Engineer: The surface to be covered spans helices, strands and loops of a DUF5615 domain-containing protein from the Microgenomates group. The binder is a nanobody, numbered sequentially along its chain.

Target: MSPHQDRFKLLLDEMLPKRDKFPILNKLHNLKHIVHDVKGSGLKDEDVVLLAKKQKRILISKNDKHMIDLCNINKVQLICITETMREEEIDKKIVAMLSRRLPNKSIFKISHSPRK

Starting nanobody: QVKLEESGGGSVQAGGSLRLSCAASGHTFRDYIMGWFRQVPGKEREGVARIDLGDGETWYADSVRDRFTISQDNAKNTVYLQMNSLKLEDTAIYYCTLLDIGGDGDIGVYRVWGQGTQVTVSS

In silico complex, binder last:
Amino acid sequence: MSPHQDRFKLLLDEMLPKRDKFPILNKLHNLKHIVHDVKGSGLKDEDVVLLAKKQKRILISKNDKHMIDLCNINKVQLICITETMREEEIDKKIVAMLSRRLPNKSIFKISHSPRK
Amino acid sequence: QVKLEESGGGSVQAGGSLRLSCAASGHTFRDYIMGWFRQVPGKEREGVARIDLGDGETWYADSVRDRFTISQDNAKNTVYLQMNSLKLEDTAIYYCTLLDIGGDGDIGVYRVWGQGTQVTVSS
């Protein structure tokens, strides 16, 4: 019987803060950062996506058409973060998204709350 | 440190075939992702084909699908690119490349490039 709470493997790309800036996500899931935890500085987007694929990680990155295209081509799940989101909002929204049943698709977008 | 030894380039008429070879040498036995990019002078490199040496999964650019075949030999760490039905637009410098995705956190992830091999297709 599968547990109700799934623990996902996640990968933060280099443009995002270290995993300790996402304490709830980091506590509940297997969160790594491409530079600080995997030591993959200087990798191109293609390499980051192939790493996520090989390690079966959902990639978390800024909303970037190139990255979206690469993830679609390589069948890697991607959570797109808008550039205006604060770390606390990112943490809470991704945790909330992962607590629900994910649809079978590659690209998930996280945006600001519609208020103020 | 891993080194890549390339061979097999040259000139061929359109419709002909060439076989590229790339061997990774070094003192590590790891699952690599190996393959080829190509570059026409004045343009950016583009991916051509790759193979995951661990599980054999392959990928091909749409422009070469069904004409090129990437494979690995039983000796491991050596890959071949069979290029059939070559077209004028396949003329480029072909770079063998290797991506080493270290399994554990104490070995980094890195990519290695070969020196490049000219492939010229003429009418």
């Amino acid at each position: 019987m599968s547990p109700h709470q799934d623990r996902f493997k996640l990968l933060l790309d280099e443009m995002l803060p270290k995993r300790d800036k996402f304490p709830i996500l980091n506590k509940l899931h297997n969160l790594k950062h491409i530079v600080h935890d995997v030591k993959g500085s200087g990798l191109k987007d293609e390499d980051v996506v192939l790493l996520a694929k090989k390690q079966k990680r959902i990639l978390i990155s800024k909303n970037d058409k190139h990255m979206i295209d690469l993830c679609n081509i390589n069948k890697v799940q991607l959570i797109c973060i808008t550039e205006t989101m604060r770390e606390e909002e990112i943490d809470k929204k991704i945790v909330a998204m992962l607590s629900r049943r994910l649809p079978n698709k590659s690209i998930f977008k996280i945006s600001h709350s519609p208020r103020k | 440190q891993v080194k890549l030894e390339e061979s097999g380039g040259g000139s061929v008429q359109a419709g002909g075939s060439l076989r590229l070879s790339c061997a990774a040498s070094g003192h590590t036995f790891r699952d690599y992702i190996m393959g080829w990019f190509r570059q026409v002078p004045g343009k950016e490199r583009e991916g051509v084909a790759r193979i995951d040496l661990g599980d054999g999964e392959t990928w091909y650019a749409d422009s070469v699908r069904d004409r090129f075949t990437i494979s690995q030999d039983n000796a491991k760490n050596t890959v071949y690119l069979q290029m059939n039905s070559l077209k004028l637009e396949d003329t480029a410098i072909y770079y063998c490349t290797l991506l080493d995705i270290g399994g554990d956190g104490d070995i980094g992830v890195y990519r290695v490039w070969g020196q490049g091999t000219q492939v010229t297709v003429s009418s």

How do they meet?

Analyst: The structures and all effects on binding are computed by a predictive model, not measured. The binder's I33, L99, I101 and V109 cover a hydrophobic patch formed by target V38, L43, L50 and L51. Binder R50 lies against target L50 and hydrogen-bonds to N74, while binder D52, E57 and R111 form salt bridges with target K54, K53 and D47, respectively. This is our reference until a mutant outperforms it.

Engineer: Mutations are always in the binder. Do R to I at position 50 and I to Y at position 107 make it stick better?

Analyst: No, predicted binding is far worse. Isoleucine cannot make the arginine's hydrogen bond to target N74, and tyrosine adds bulk where I107 grazes target V38. The mutant cannot be placed reliably, so either could be responsible.

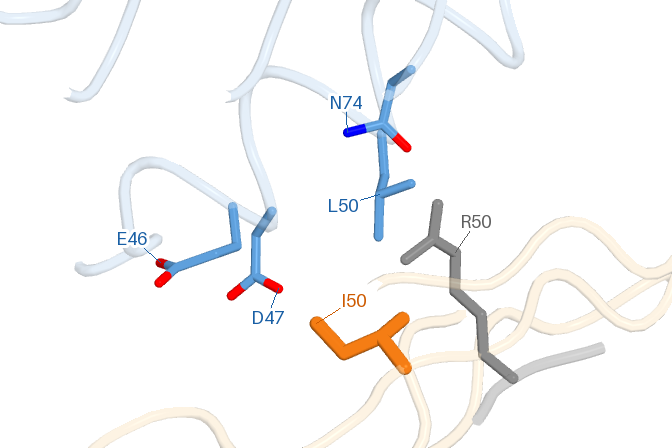
R to I at position 50 near target E46, D47, L50 and N74, with the old side chain gray, the new one orange and target residues blue. Throughout, dashed lines are the polar contacts of just the one model drawn; only those that persist from model to model count as bonds in the text.

Engineer: Sort D to R at position 52 with Y to L at position 110: stronger, weaker or no change?

Analyst: Weaker, by prediction. Y110 only brushes target L43, whereas D52 pairs with target K54. Arginine there would put like charges together, a plausible cause, though the mutant's placement is uncertain.

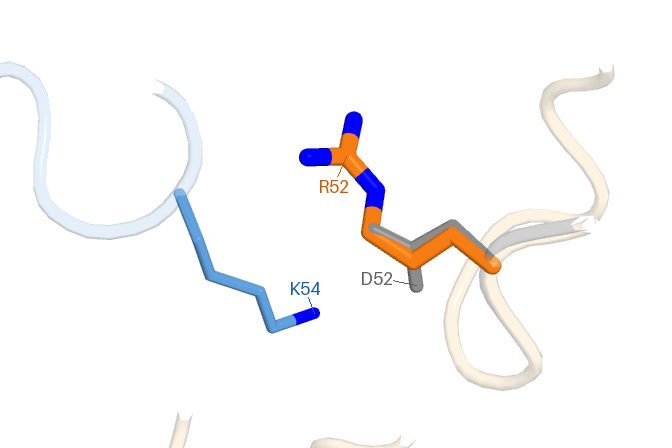
D to R at position 52, laid onto the reference pose, near target K54.

Engineer: Are G to R at position 102 and R to S at position 111 a help, a hindrance or neither?

Analyst: A large predicted hindrance. Serine cannot replace the salt bridge to target D47, and arginine may crowd the spot where G102 skims target Q55. Without a dependable pose, both are inferences.

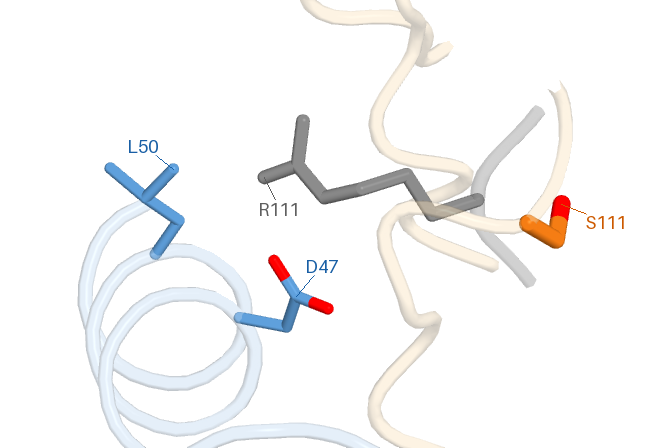
R to S at position 111, laid onto the reference pose, near target D47 and L50.

Engineer: With D to N at position 52 and R to N at position 111, is the binder stronger or weaker?

Analyst: Much weaker in the model, and again its placement is unclear. Asparagine is polar but neutral, so it cannot sustain the salt bridges to target K54 and D47. That suggests charge matters at one or both positions.

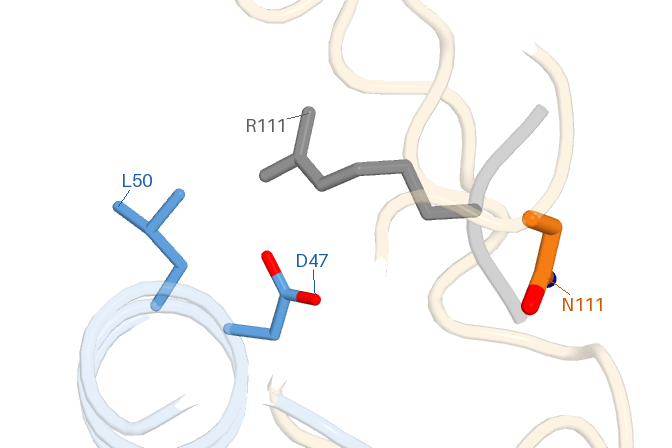
R to N at position 111, laid onto the reference pose, near target D47 and L50.

Engineer: Is complex formation favoured by I to V at position 101 with Y to L at position 110?

Analyst: Favoured, the model predicts, so this becomes the reference. V101 keeps the contacts with target L51 and K54 and adds a backbone hydrogen bond to Q55, while L110 has no lasting contact. Binder I107 and V109 gain backbone pairing with target K39, although L99 leaves target D47. The smaller side chains may let the CDR3 loop settle better, but neither is tested alone.

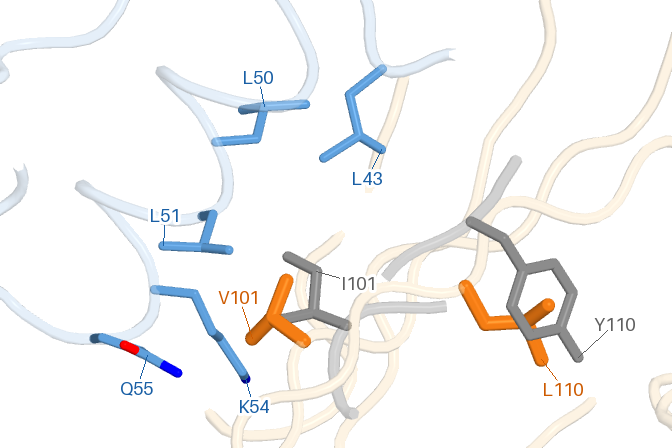
I to V at position 101 and Y to L at position 110, near target L43, L50, L51, K54 and Q55.

Engineer: Do Y to T at position 32 and G to V at position 108 improve binding?

Analyst: Yes, predicted binding improves, and both carry forward. T32 just reaches target K54, which the tyrosine does not, and V108 rests against target K39, which glycine only grazes. Binder D31 and V101 gain packing with target K54 and Q55, respectively, while G102 loses its hydrogen bond to Q55. The added packing may account for the gain.

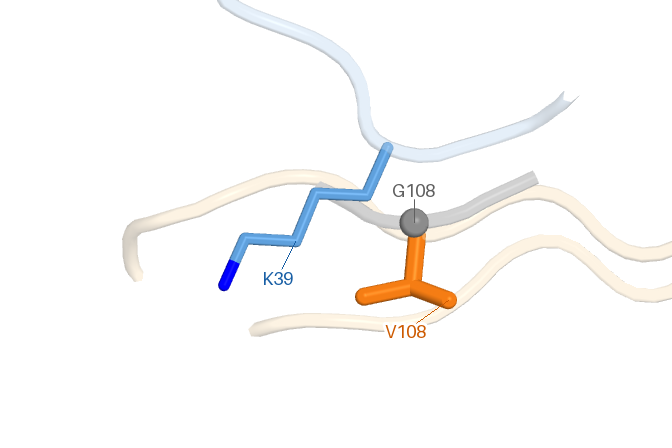
G to V at position 108, near target K39.

Engineer: Which bin takes G to D at position 54 with G to D at position 105?

Analyst: Stronger binder, as modelled, and the new reference. Binder D54 forms a salt bridge with target K54, where glycine has no steady contact. D105 keeps the backbone hydrogen bond to target K32 and adds a salt bridge to it. Both acids complement this lysine-rich surface, though their shares are unknown.

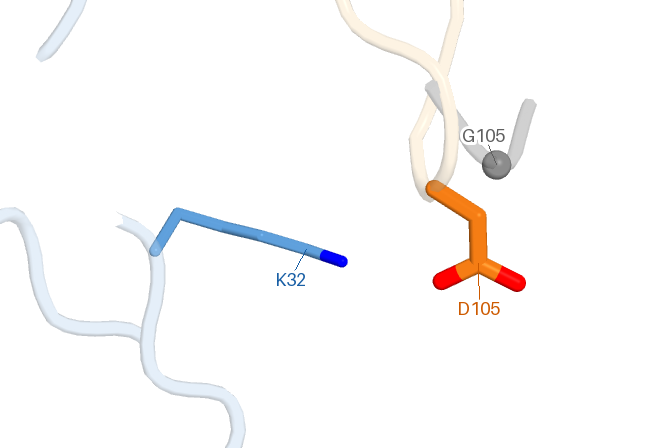
G to D at position 105, near target K32.

Engineer: What is your verdict on D to Y at position 52 with V to Q at position 108?

Analyst: A major hindrance to predicted binding. Y52 still lies against target K54 but forfeits the salt bridge. Q108 makes fuller contact with target K39, and binder F37 picks up target E46, yet these apparently cannot compensate. The lost charge fits the earlier mutants at position 52.

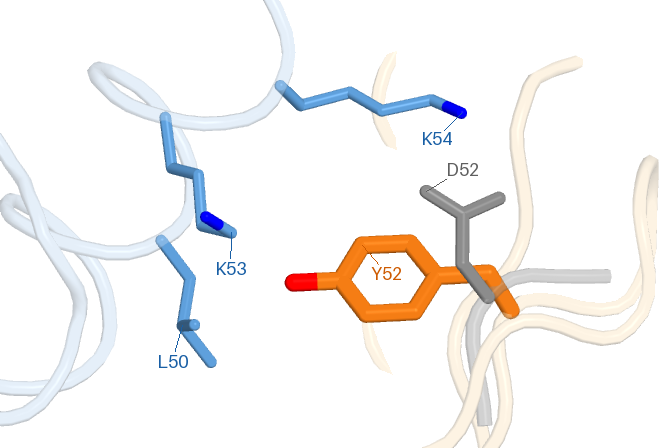
D to Y at position 52, near target L50, K53 and K54.

Engineer: Would G to T at position 103 give a stronger or weaker binder?

Analyst: Weaker, in the prediction. The backbone hydrogen bond to target Q55 survives, and binder D104 and D106 gain links to target R57 and K39. However, binder D31 and L99 lose packing, and D105 loses its backbone bond to target K32. Branched threonine may restrict a loop shape that glycine allows.

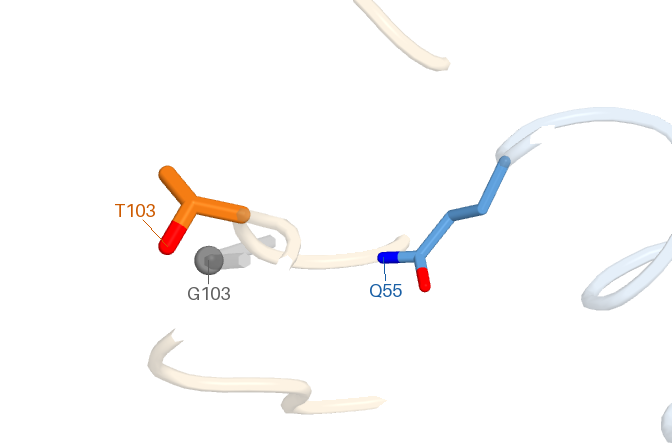
G to T at position 103, near target Q55.

Engineer: Does R to L at position 50 favour or disfavour the complex?

Analyst: It strongly disfavours it in the model. The leucine only skims target L50 and N74, losing both close packing and the hydrogen bond. This single mutation shows that the position matters, probably because arginine combines reach with a polar tip.

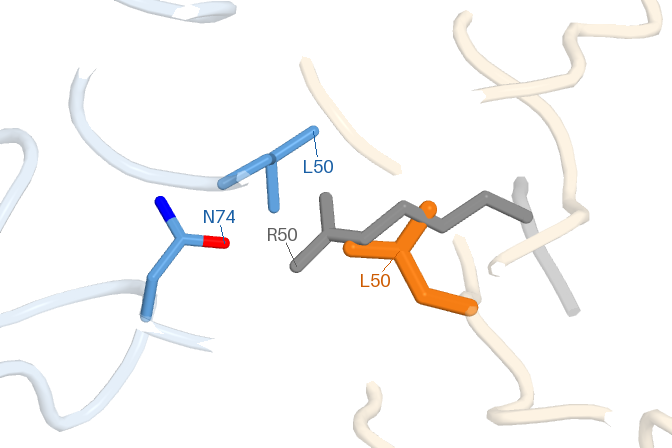
R to L at position 50, near target L50 and N74.

Engineer: Do I to Q at position 33 and R to N at position 50 tighten binding?

Analyst: No, it is predicted to be far worse, with no trustworthy pose. Glutamine is more polar than I33, which nestles against target L50 and K54. Asparagine can hydrogen-bond but may be too short to reach target N74 as arginine does.

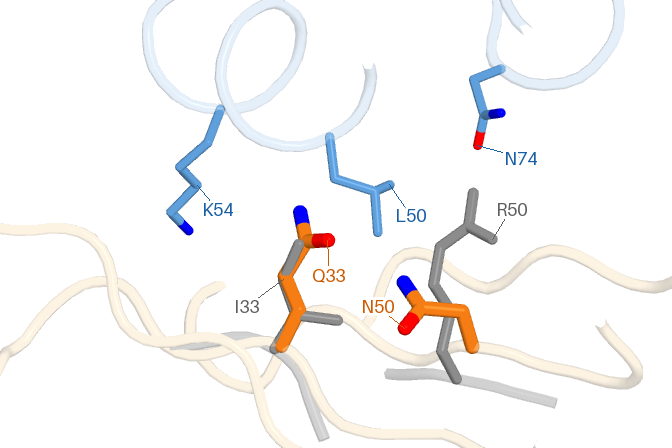
I to Q at position 33 and R to N at position 50, near target L50, K54 and N74.

Engineer: How do you sort E to D at position 57 with V to G at position 108?

Analyst: As a much weaker predicted binder. D57 turns a marginal contact with target K53 into a salt bridge, and position 108 touches target K39 lightly either way, so local contacts do not explain it. Elsewhere, L99 leaves target D47 and D105 loses its backbone bond to target K32, perhaps because glycine loosens the loop.

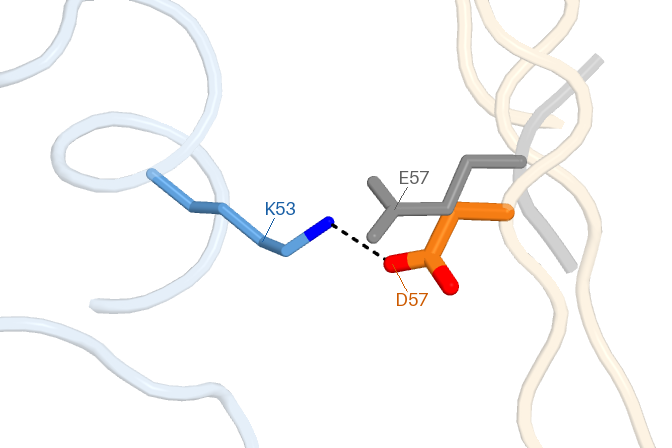
E to D at position 57, near target K53.

Engineer: Do D to G at position 105 and I to L at position 107 help or hinder?

Analyst: They hinder predicted binding greatly. G105 loses the salt bridge and hydrogen bond to target K32. L107 keeps target K32, V38 and the K39 backbone pairing but lets go of Q55, as does binder G103. V101 gains packing with target K54, while L99 leaves D47. Both lost charge and altered shape may contribute.

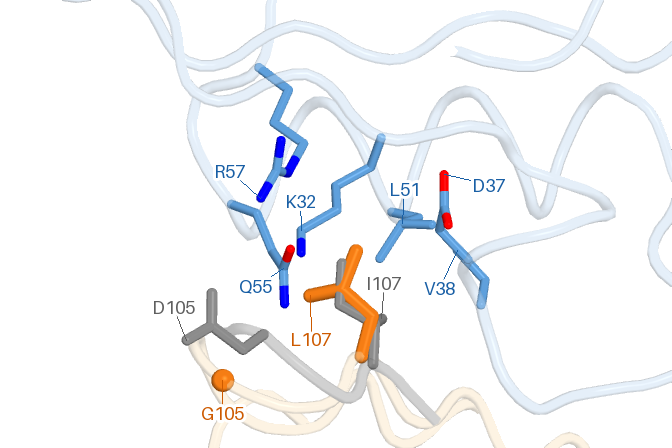
D to G at position 105 and I to L at position 107, near target K32, D37, V38, L51, Q55 and R57.

Engineer: And T to Y at position 32 with D to G at position 105: stronger or weaker?

Analyst: Far weaker, as computed. Binder Y32 gives up the light touch on target K54. G105 keeps its backbone bond to target K32 but has no salt bridge, and binder D104 loses its own with target K9. Both mutants that remove D105 fare badly, which points to that acid without isolating it.

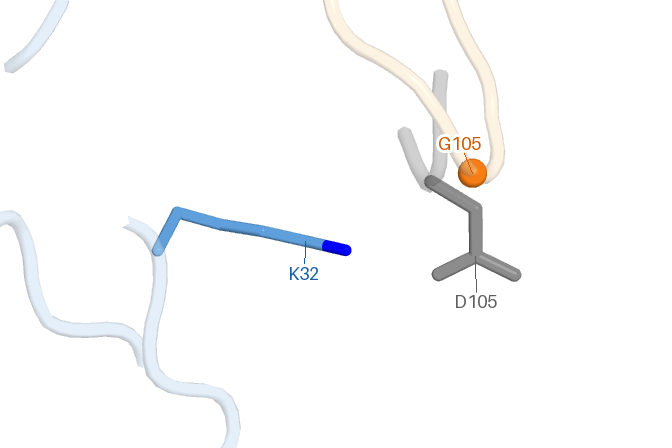
D to G at position 105, near target K32.

Engineer: Is the complex favoured by V to Y at position 108 with V to D at position 109?

Analyst: Heavily disfavoured in the prediction, and the pose is unresolved. Tyrosine adds bulk beside target K39. Aspartate would put a charge where V109 meets target V38, L43 and L51, and burying it among those hydrophobic residues is probably costly.

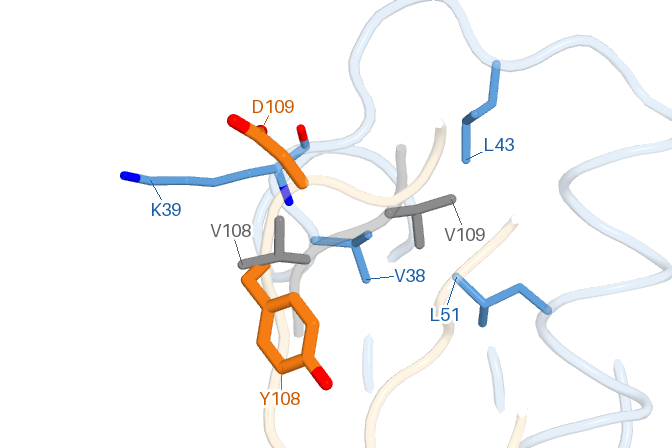
V to Y at position 108 and V to D at position 109, near target V38, K39, L43 and L51.

Engineer: Does V to G at position 109 make the binder stick better?

Analyst: Yes, predicted binding improves, making this the reference. G109 trades valine's packing and K39 backbone bond for light contacts with target V38, G40, S41, L43 and L51. Binder D31, I33 and L99 also lose some packing, but V101 gains target K54, G102 bonds to Q55 and D104 meets K9. Glycine may let the loop reseat without burying a charge.

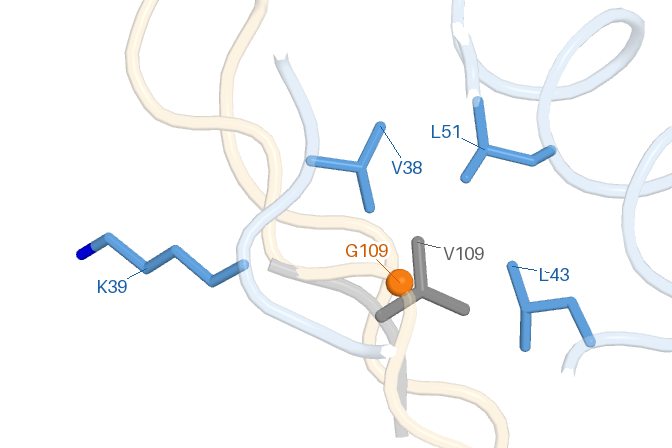
V to G at position 109, near target V38, K39, L43 and L51.

Engineer: Which design is best overall?

Analyst: That last mutant, predicted to bind far better than the start, with a confidently modelled interface. It carries T32, D54, V101, D105, V108, G109 and L110.

Final nanobody: QVKLEESGGGSVQAGGSLRLSCAASGHTFRDTIMGWFRQVPGKEREGVARIDLDDGETWYADSVRDRFTISQDNAKNTVYLQMNSLKLEDTAIYYCTLLDVGGDDDIVGLRVWGQGTQVTVSS

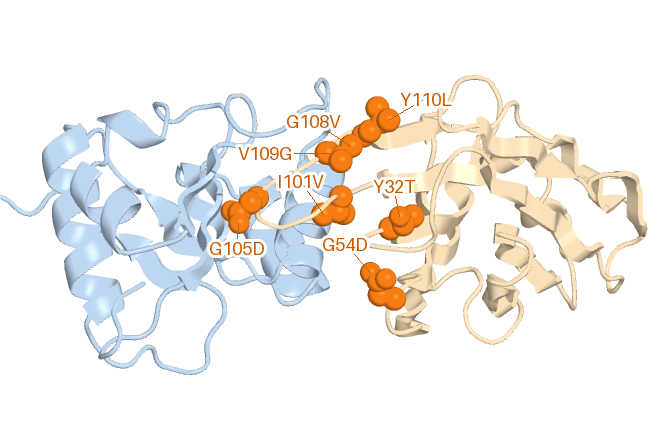
The whole final complex, with the target pale blue, the binder pale orange and side chains that differ from the start as orange spheres.

Engineer: What does this target want from a binder?

Analyst: The predictions favour acids facing its lysines: binder D52 and D54 at target K54, E57 at K53, D104 at K9, D105 at K32 and D106 at K39. They also favour binder R50 reaching target L50 and N74, and R111 pairing with target D47. Branched hydrophobic residues at binder positions 33, 101 and 107 supply packing, and the backbone at 107 and 108 pairs with the target's K39 loop. Glycine suits positions 103 and 109.

The clearest things to avoid are leucine at binder position 50 and threonine at 103. Paired mutations also argue, less directly, against other replacements of R50, removing the charge at 52, 105 or 111, and placing an acid against the hydrophobic patch at 109.